# Designing a minibinder for a bacterial multi-ubiquitin domain-containing protein

A surface made mostly of loops and rich in lysine is a difficult one to grip. Its charged side chains are flexible and well hydrated, and a binder must make up for the water it strips from each polar group. The site considered here, on a bacterial multi-ubiquitin domain-containing protein, poses this problem to a helical minibinder of 67 residues.

Target sequence: MTNDKEKKVKQTTIIVNGREKTVSGKEIGFDELVRLAFEKPPIGQNICFTITFRKAMGNKPEGTLAEGDTVKVKKGTIFNVTATDKS

Starting binder: NLPLPKYKTLSGAIRGLRKASTDFQNWERDYMESPEEYDEDDMREFRKFRLIFMASIRQVAELARQQ

In silico complex, binder last:
Amino acid sequence: MTNDKEKKVKQTTIIVNGREKTVSGKEIGFDELVRLAFEKPPIGQNICFTITFRKAMGNKPEGTLAEGDTVKVKKGTIFNVTATDKS
Amino acid sequence: NLPLPKYKTLSGAIRGLRKASTDFQNWERDYMESPEEYDEDDMREFRKFRLIFMASIRQVAELARQQ
Repeated sequence: MTNDKEKKVKQTTIIVNGREKTVSGKEIGFDELVRLAFEKPPIGQNICFTITFRKAMGNKPEGTLAEGDTVKVKKGTIFNVTATDKS
Repeated sequence: NLPLPKYKTLSGAIRGLRKASTDFQNWERDYMESPEEYDEDDMREFRKFRLIFMASIRQVAELARQQ
């Protein structure tokens, strides 16, 4: 018996900046969303990211994601990730 | 373990009940809109909010009897 039969990788299709992305698990955090939005994210101490979401699962279907927090996702949860250079 | 709310005043309990009711109603609405997205862990989280809502009702009733 192998563990692969009893371990299912949960895949969820979400939308990040208008593009479909497939993620593992039911919760997604700030840093992963930045990596999904920008394959080569802007780098610098003056770069700020803002993340908004809607159609999330559960009791908070929409809002702004703070660093250190997560969002519970379902098929079709929508994220918008914006990079701002405040220099 | 489920951290159930404990309130000291009736007014605090009423505010807590409003929040718990809104949270549970949002979960319930989401479940009804997308039940196929809910696995066992999701159902456990949903049931947790139901328990918090029920506990909040009981605390309002208890504190109201003390008035």

Nothing here is measured in a lab: the structures are predicted, and every outcome is computed from them.

At the start, the binder's first helix lies against the loop holding target Met57, Gly58 and Asn59. The binder's connecting loop and second helix also touch this stretch, and polar side chains reach target Lys26, Lys72, Lys74 and Lys75. Each variant is made from, and compared with, the best design so far, called the template. Residues belong to the binder unless marked as the target's.

1. Trp27→Glu/Ser34→Asp. Trp27, in the first helix, rests against target Gly58, Asn59 and Lys72, while Ser34, in the loop, hydrogen-bonds to target Lys74. The result is a large predicted loss, and the starting design remains the template. The variant cannot be placed reliably on the target. A carboxylate at position 27 may be costly so near the target's backbone, though the substitutions are not tested separately.

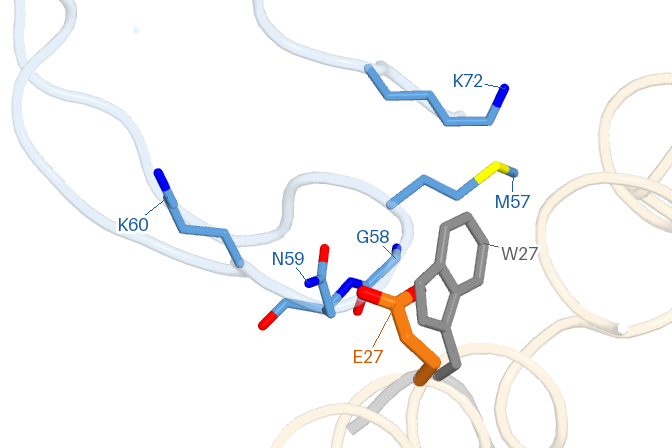
Trp27→Glu overlaid on the template's pose, with the old side chain gray, the new one orange, and target Met57, Gly58, Asn59, Lys60 and Lys72 blue. Dashes in these pictures mark polar contacts in a single prediction; some don't hold up in repeat predictions, and the text doesn't count them.

2. Trp27→Thr/Tyr38→His. Trp27 covers target Gly58, Asn59 and Lys72, and Tyr38 leans from the loop onto target Met57. This variant is predicted to bind far worse. No dependable binding mode emerges. Histidine may be a poorer cover for methionine, or the branched threonine may sit badly in the helix.

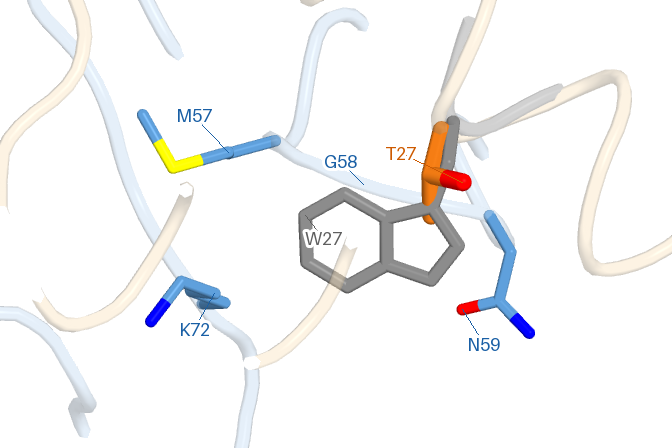
Trp27→Thr on the template's pose, beside target Met57, Gly58, Asn59 and Lys72.

3. Tyr31→Gln/Ser56→Ala. Neither Tyr31 in the first helix nor Ser56 in the second keeps a consistent contact with the target. The pair ranks higher and becomes the template. The new residues also stay off the target, although Asn26 now reaches target Pro61. Direct contacts do not explain the gain; alanine's preference for helices might help to steady the fold.

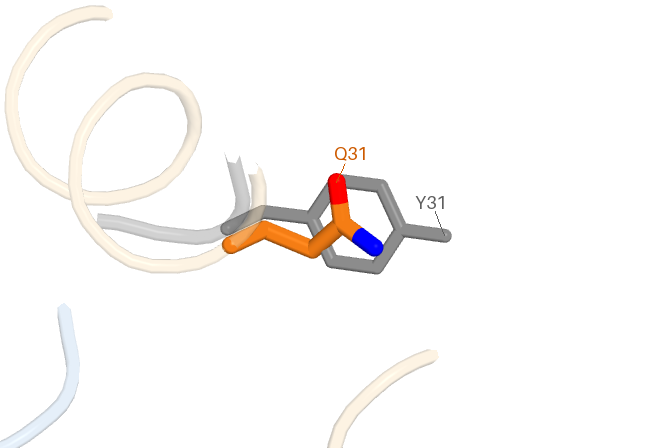
Tyr31→Gln, with no target residue near enough to be drawn.

4. Asp23→Ala/Asn26→Ser. Both original residues touch target Asn59, and Asn26 also hydrogen-bonds to its backbone and meets target Pro61. The calculation strongly disfavors the change. The binder's position becomes uncertain, plausibly because the shorter side chains no longer reach this end of the target loop.

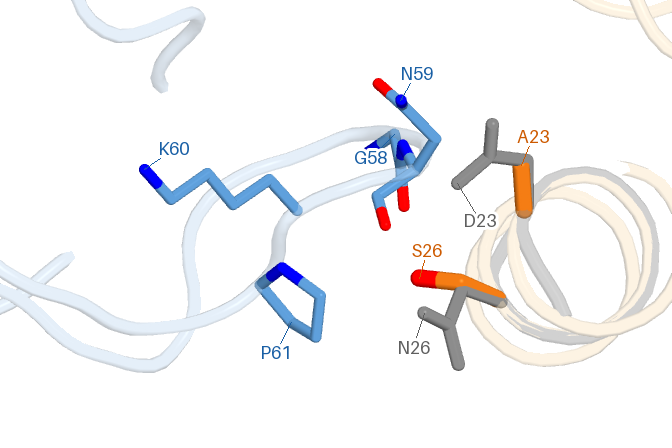
Asp23→Ala/Asn26→Ser on the template's pose, with target Gly58, Asn59, Lys60 and Pro61.

5. Glu37→Gln/Glu40→Phe. Glu37 forms a salt bridge with target Lys10, lies along target Lys74 and Lys75, and hydrogen-bonds to the latter's backbone. Glu40 has no regular partner. Together the substitutions are predicted to weaken binding greatly, and no convincing complex forms. Each removes a negative charge, which probably lessens attraction to the lysine-rich surface.

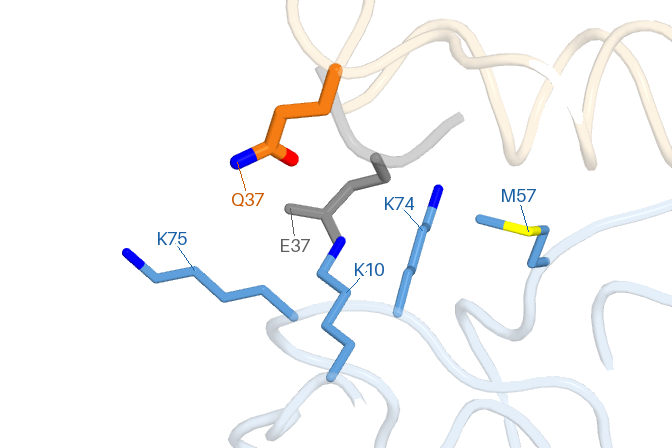
Glu37→Gln on the template's pose, among target Lys10, Met57, Lys74 and Lys75.

6. Trp27→Ala/Ser34→Asp. Trp27 sits against target Gly58, Asn59 and Lys72, and Ser34 hydrogen-bonds to target Lys74. A large predicted gain makes this the new template. Ala27 touches only target Asn59, Asp34 forms a salt bridge with target Lys74, and Asp30 settles against target Gly58. Variant 1 also carries Asp34, which points to Glu27 as its problem, although the templates differ. Alanine may let the helix approach the target loop more closely, but its share cannot be separated from that of the new charge pair.

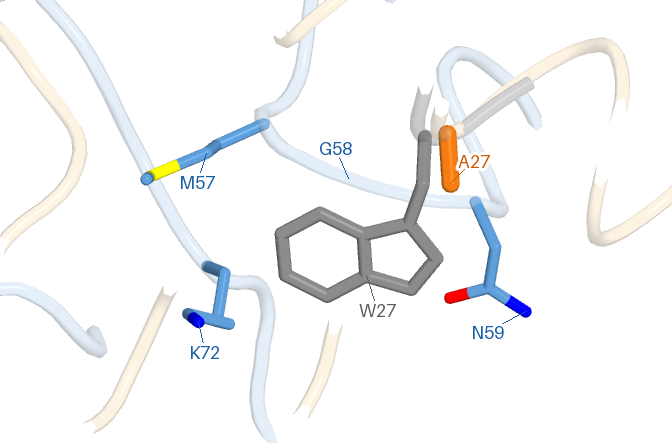
Trp27→Ala beside target Met57, Gly58, Asn59 and Lys72.

7. Ala27→Leu/Asp42→Met. Ala27 contacts target Asn59. Asp42, in the second helix, pairs with target Lys26 and Lys72 and touches target Met57. The variant ranks lower. Leu27 reaches target Gly58 and Asn59, while Asp30 stops nestling against that glycine. Met42 keeps the contact with target Met57 but cannot form the salt bridges. Either the lost charge or crowding by leucine could account for the drop.

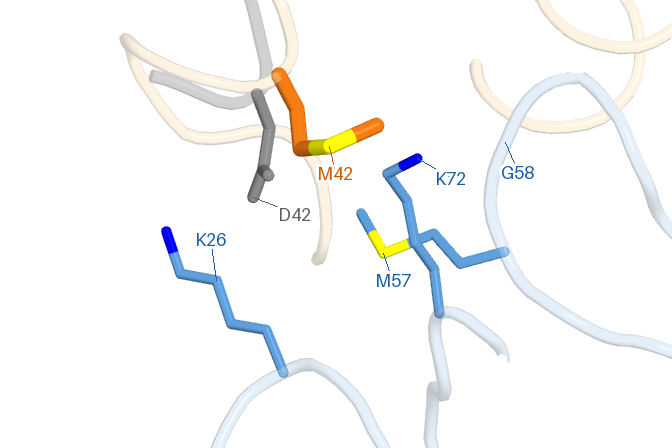
Asp42→Met with target Lys26, Met57, Gly58 and Lys72.

8. Asp23→Asn/Glu45→Asp. In this template Asp23 hydrogen-bonds to target Asn59, and Glu45 makes a salt bridge with target Lys72. Predicted binding is much worse, with no trustworthy placement of the binder. Both changes are conservative, which suggests that the charge at position 23, the reach at position 45, or both, matter.

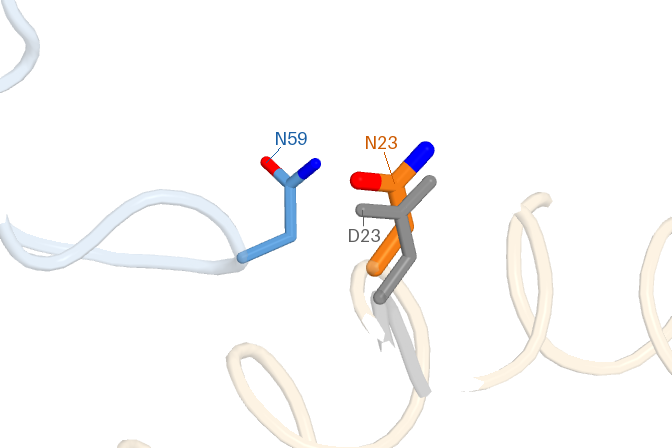
Asp23→Asn on the template's pose, next to target Asn59.

9. Ala27→Ser/Phe49→His. Ala27 and Phe49 meet target Asn59 from different helices. This pair is heavily disfavored by the calculation, which finds no settled arrangement for the complex. Both substitutions make a nonpolar contact polar, perhaps spoiling the sheltered niche around that asparagine.

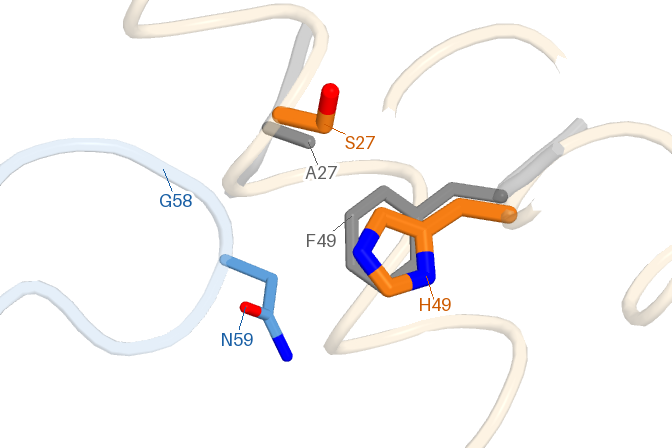
Ala27→Ser/Phe49→His on the template's pose, with target Gly58 and Asn59.

10. Asp30→Glu/Glu37→Trp. Asp30 lies against target Met57 and Gly58, hydrogen-bonds to the glycine's backbone and pairs with target Lys74, which Glu37 also touches. The predicted loss is large, and the modelled complex is too uncertain to read contacts from. An extra methylene may push the carboxylate at position 30 past its partners, while tryptophan adds bulk and removes a charge.

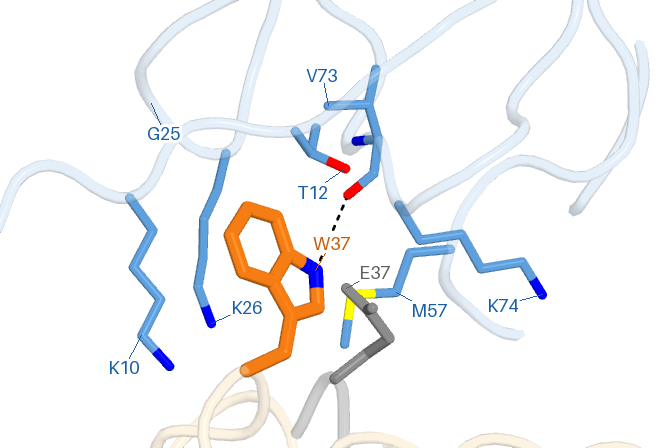
Glu37→Trp with nearby target residues, including Lys10, Lys26, Met57 and Lys74.

11. Ala27→Tyr/Asp39→Tyr. Ala27 abuts target Asn59, and Asp39, in the loop, forms a salt bridge with target Lys26. The variant ranks far lower and has no reliable binding geometry. Tyrosine cannot replace the charge pair at position 39, and a ring at position 27 may hold the helix away from the target.

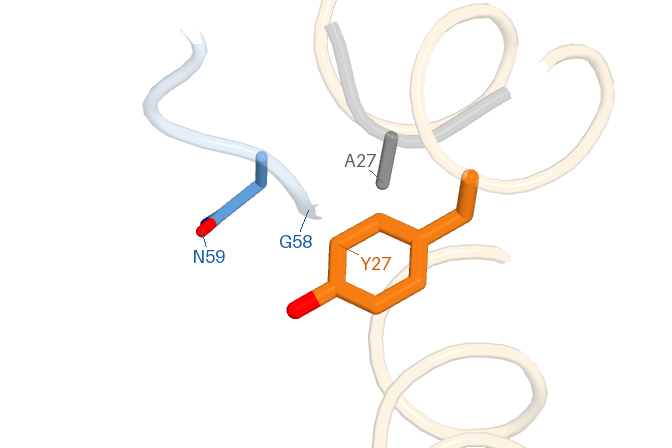
Ala27→Tyr near target Gly58 and Asn59.

12. Asp30→Thr/Asp39→Gln. Asp30 links the backbone of target Gly58 to target Lys74 and touches target Met57, while Asp39 pairs with target Lys26. These substitutions are predicted to weaken binding sharply. The binder finds no clear seat, probably because neutral side chains cannot hold the lysines as the aspartates do.

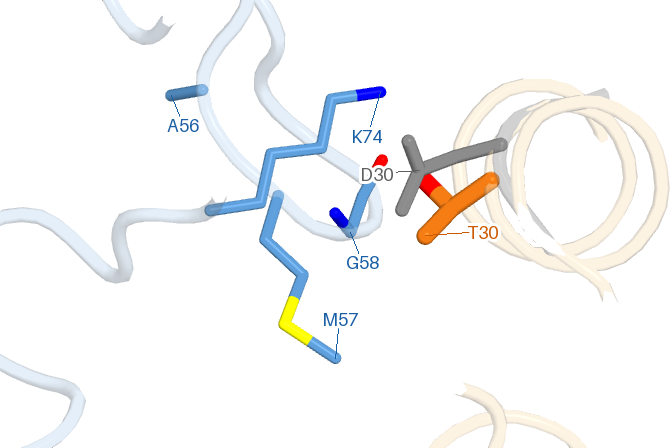
Asp30→Thr on the template's pose, with target Ala56, Met57, Gly58 and Lys74.

13. Asn26→Glu/Phe49→Asp. Asn26 hydrogen-bonds to the backbone of target Asn59 and touches target Pro61, and Phe49 flanks the same asparagine. A large predicted loss follows, with the docking left unresolved. Added negative charge seems unhelpful here, since it costs an amide that can donate hydrogen bonds and a broad nonpolar face.

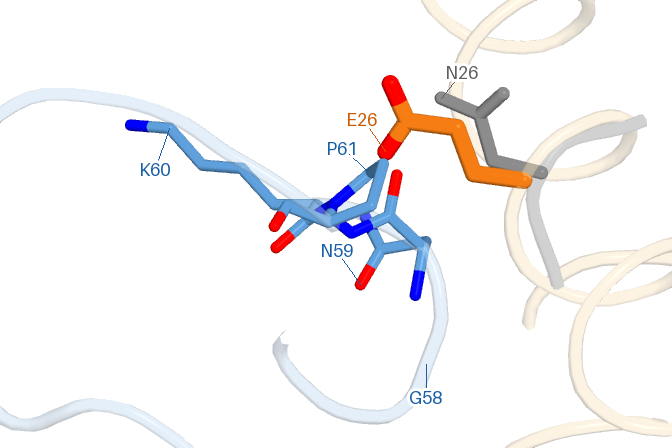
Asn26→Glu on the template's pose, beside target Gly58, Asn59, Lys60 and Pro61.

14. Asp34→Asn/Phe46→Leu. Asp34 forms a salt bridge with target Lys74, whereas Phe46, in the second helix, has no lasting target contact. The variant is predicted to bind better and is carried forward as the template. Asn34 still rests on the lysine without the charge pair, and Leu46 stays off the target. The contacts do not explain the gain, which might come from a better fit within the binder.

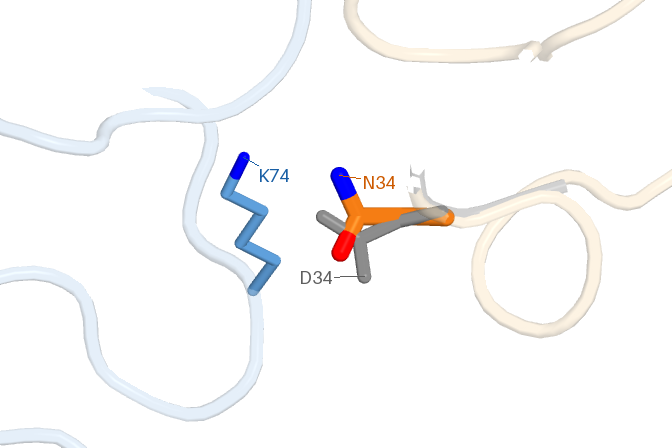
Asp34→Asn next to target Lys74.

15. Asn34→Asp/Met43→Leu. Asn34 lies against target Lys74, and Met43 makes no persistent contact. The ranking is essentially unchanged, so the template keeps Asn34 and Met43. Asp34 restores the salt bridge, and Leu43 gains no partner. Unless the substitutions offset each other, that bridge adds little, which hints that Leu46 contributes to the gain in variant 14.

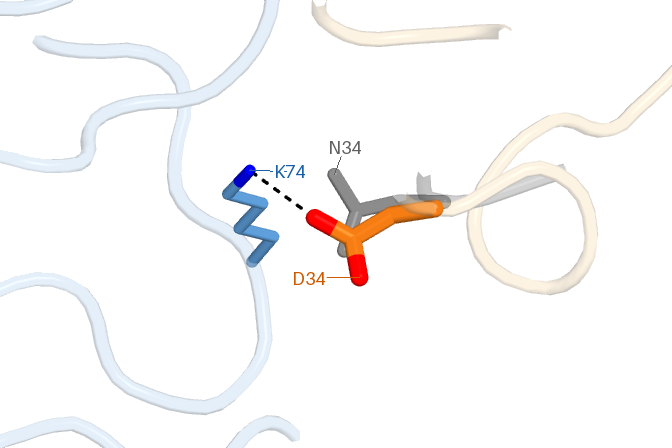
Asn34→Asp next to target Lys74.

16. Ala27→Leu/Tyr38→Asn. Ala27 meets target Asn59, and Tyr38 covers target Met57. The calculation disfavors this variant by a wide margin and gives it no firm position. As in variant 2, losing tyrosine's surface against the methionine is a plausible cause, but both variants also alter position 27.

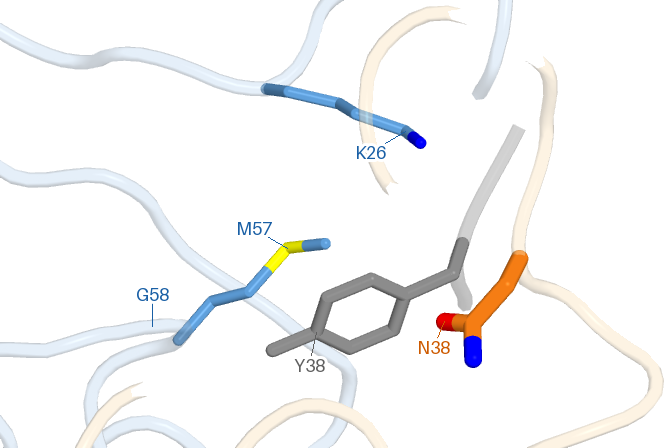
Tyr38→Asn on the template's pose, with target Lys26, Met57 and Gly58.

17. Ala27→Leu/Phe49→His. Both original side chains border target Asn59. The pair is predicted to bind much worse. Leu27 contacts target Gly58 and Asn59, and Glu37 picks up target Met57, but His49 only grazes the asparagine. Together with variants 9 and 13, this suggests that the phenyl ring supplies useful packing, although leucine's bulk may share the blame.

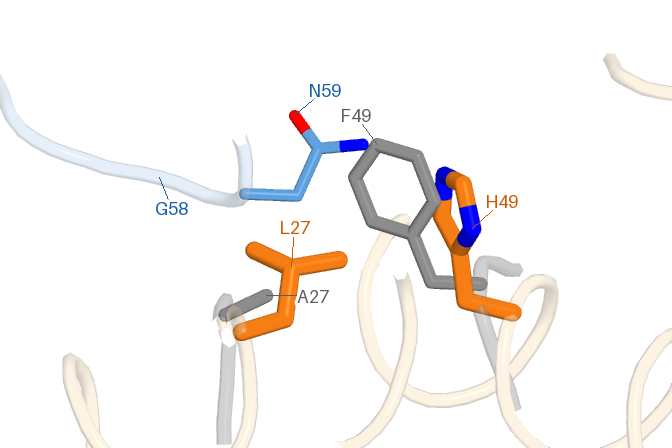
Ala27→Leu/Phe49→His beside target Gly58 and Asn59.

18. Asn26→Glu/Glu45→Asp. Asn26 touches target Asn59 and Pro61 and bonds to the former's backbone, while Glu45 pairs with target Lys72. This variant ranks far below the template. Asp45 preserves the salt bridge. Glu26 still touches target Asn59 but loses the backbone hydrogen bond and the proline contact. That makes position 26 the likelier cause, though Asp45 also appears in the disfavored variant 8.

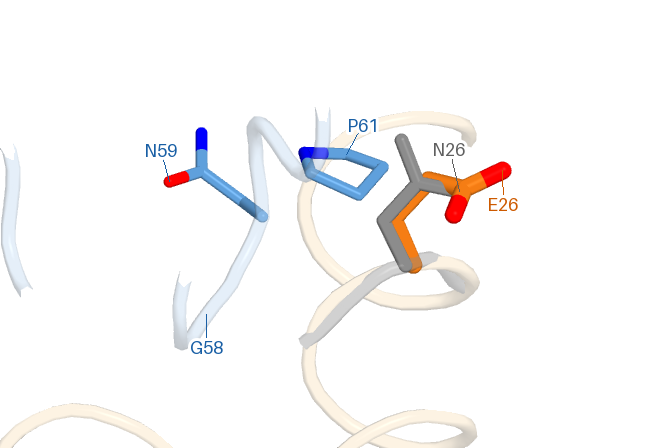
Asn26→Glu with target Gly58, Asn59 and Pro61.

The best design overall is variant 14, which ranks far higher than the start and has a confidently predicted interface. Relative to the starting binder, it carries Trp27→Ala/Tyr31→Gln/Ser34→Asn/Phe46→Leu/Ser56→Ala.

Final binder: NLPLPKYKTLSGAIRGLRKASTDFQNAERDQMENPEEYDEDDMRELRKFRLIFMAAIRQVAELARQQ

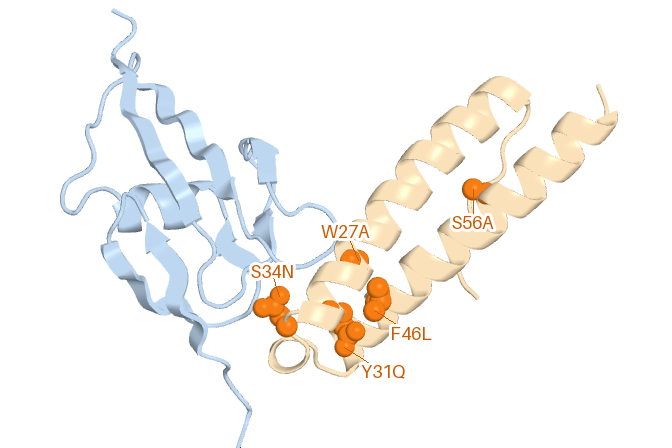
The final complex, with the target pale blue, the binder pale orange and the side chains that differ from the start as orange spheres.

The predictions favor a binder that fits closely around the target loop from Met57 to Pro61 and offers acids to the surrounding lysines. Because substitutions always come in pairs, the preference at any one position is an inference.

Around target Asn59, the favored arrangement combines hydrogen bonds from Asp23 and Asn26 with a small nonpolar Ala27 and the ring of Phe49. Tyr38 provides an aromatic surface for target Met57. The short carboxylate of Asp30 engages both the backbone of target Gly58 and the charge of target Lys74. Among the other acids, Asp39 and Asp42 pair with target Lys26, Asp42 and Glu45 pair with target Lys72, and Glu37 lies along target Lys74. Position 34 appears to accept either asparagine or aspartate. Gln31, Leu46 and Ala56 accompany predicted gains without steady target contacts, so positions outside the interface also deserve attention.

The calculations argue against neutralizing the acids at positions 23, 30, 37, 39 and 42, changing side-chain length at 30 or 45, and replacing the amide at 26. They also disfavor variants with bulky or polar residues at 27, or with smaller polar residues in place of Tyr38 or Phe49. Preserving the existing charge pairs and the snug fit around target Asn59 is favored over crowding that asparagine with more acids.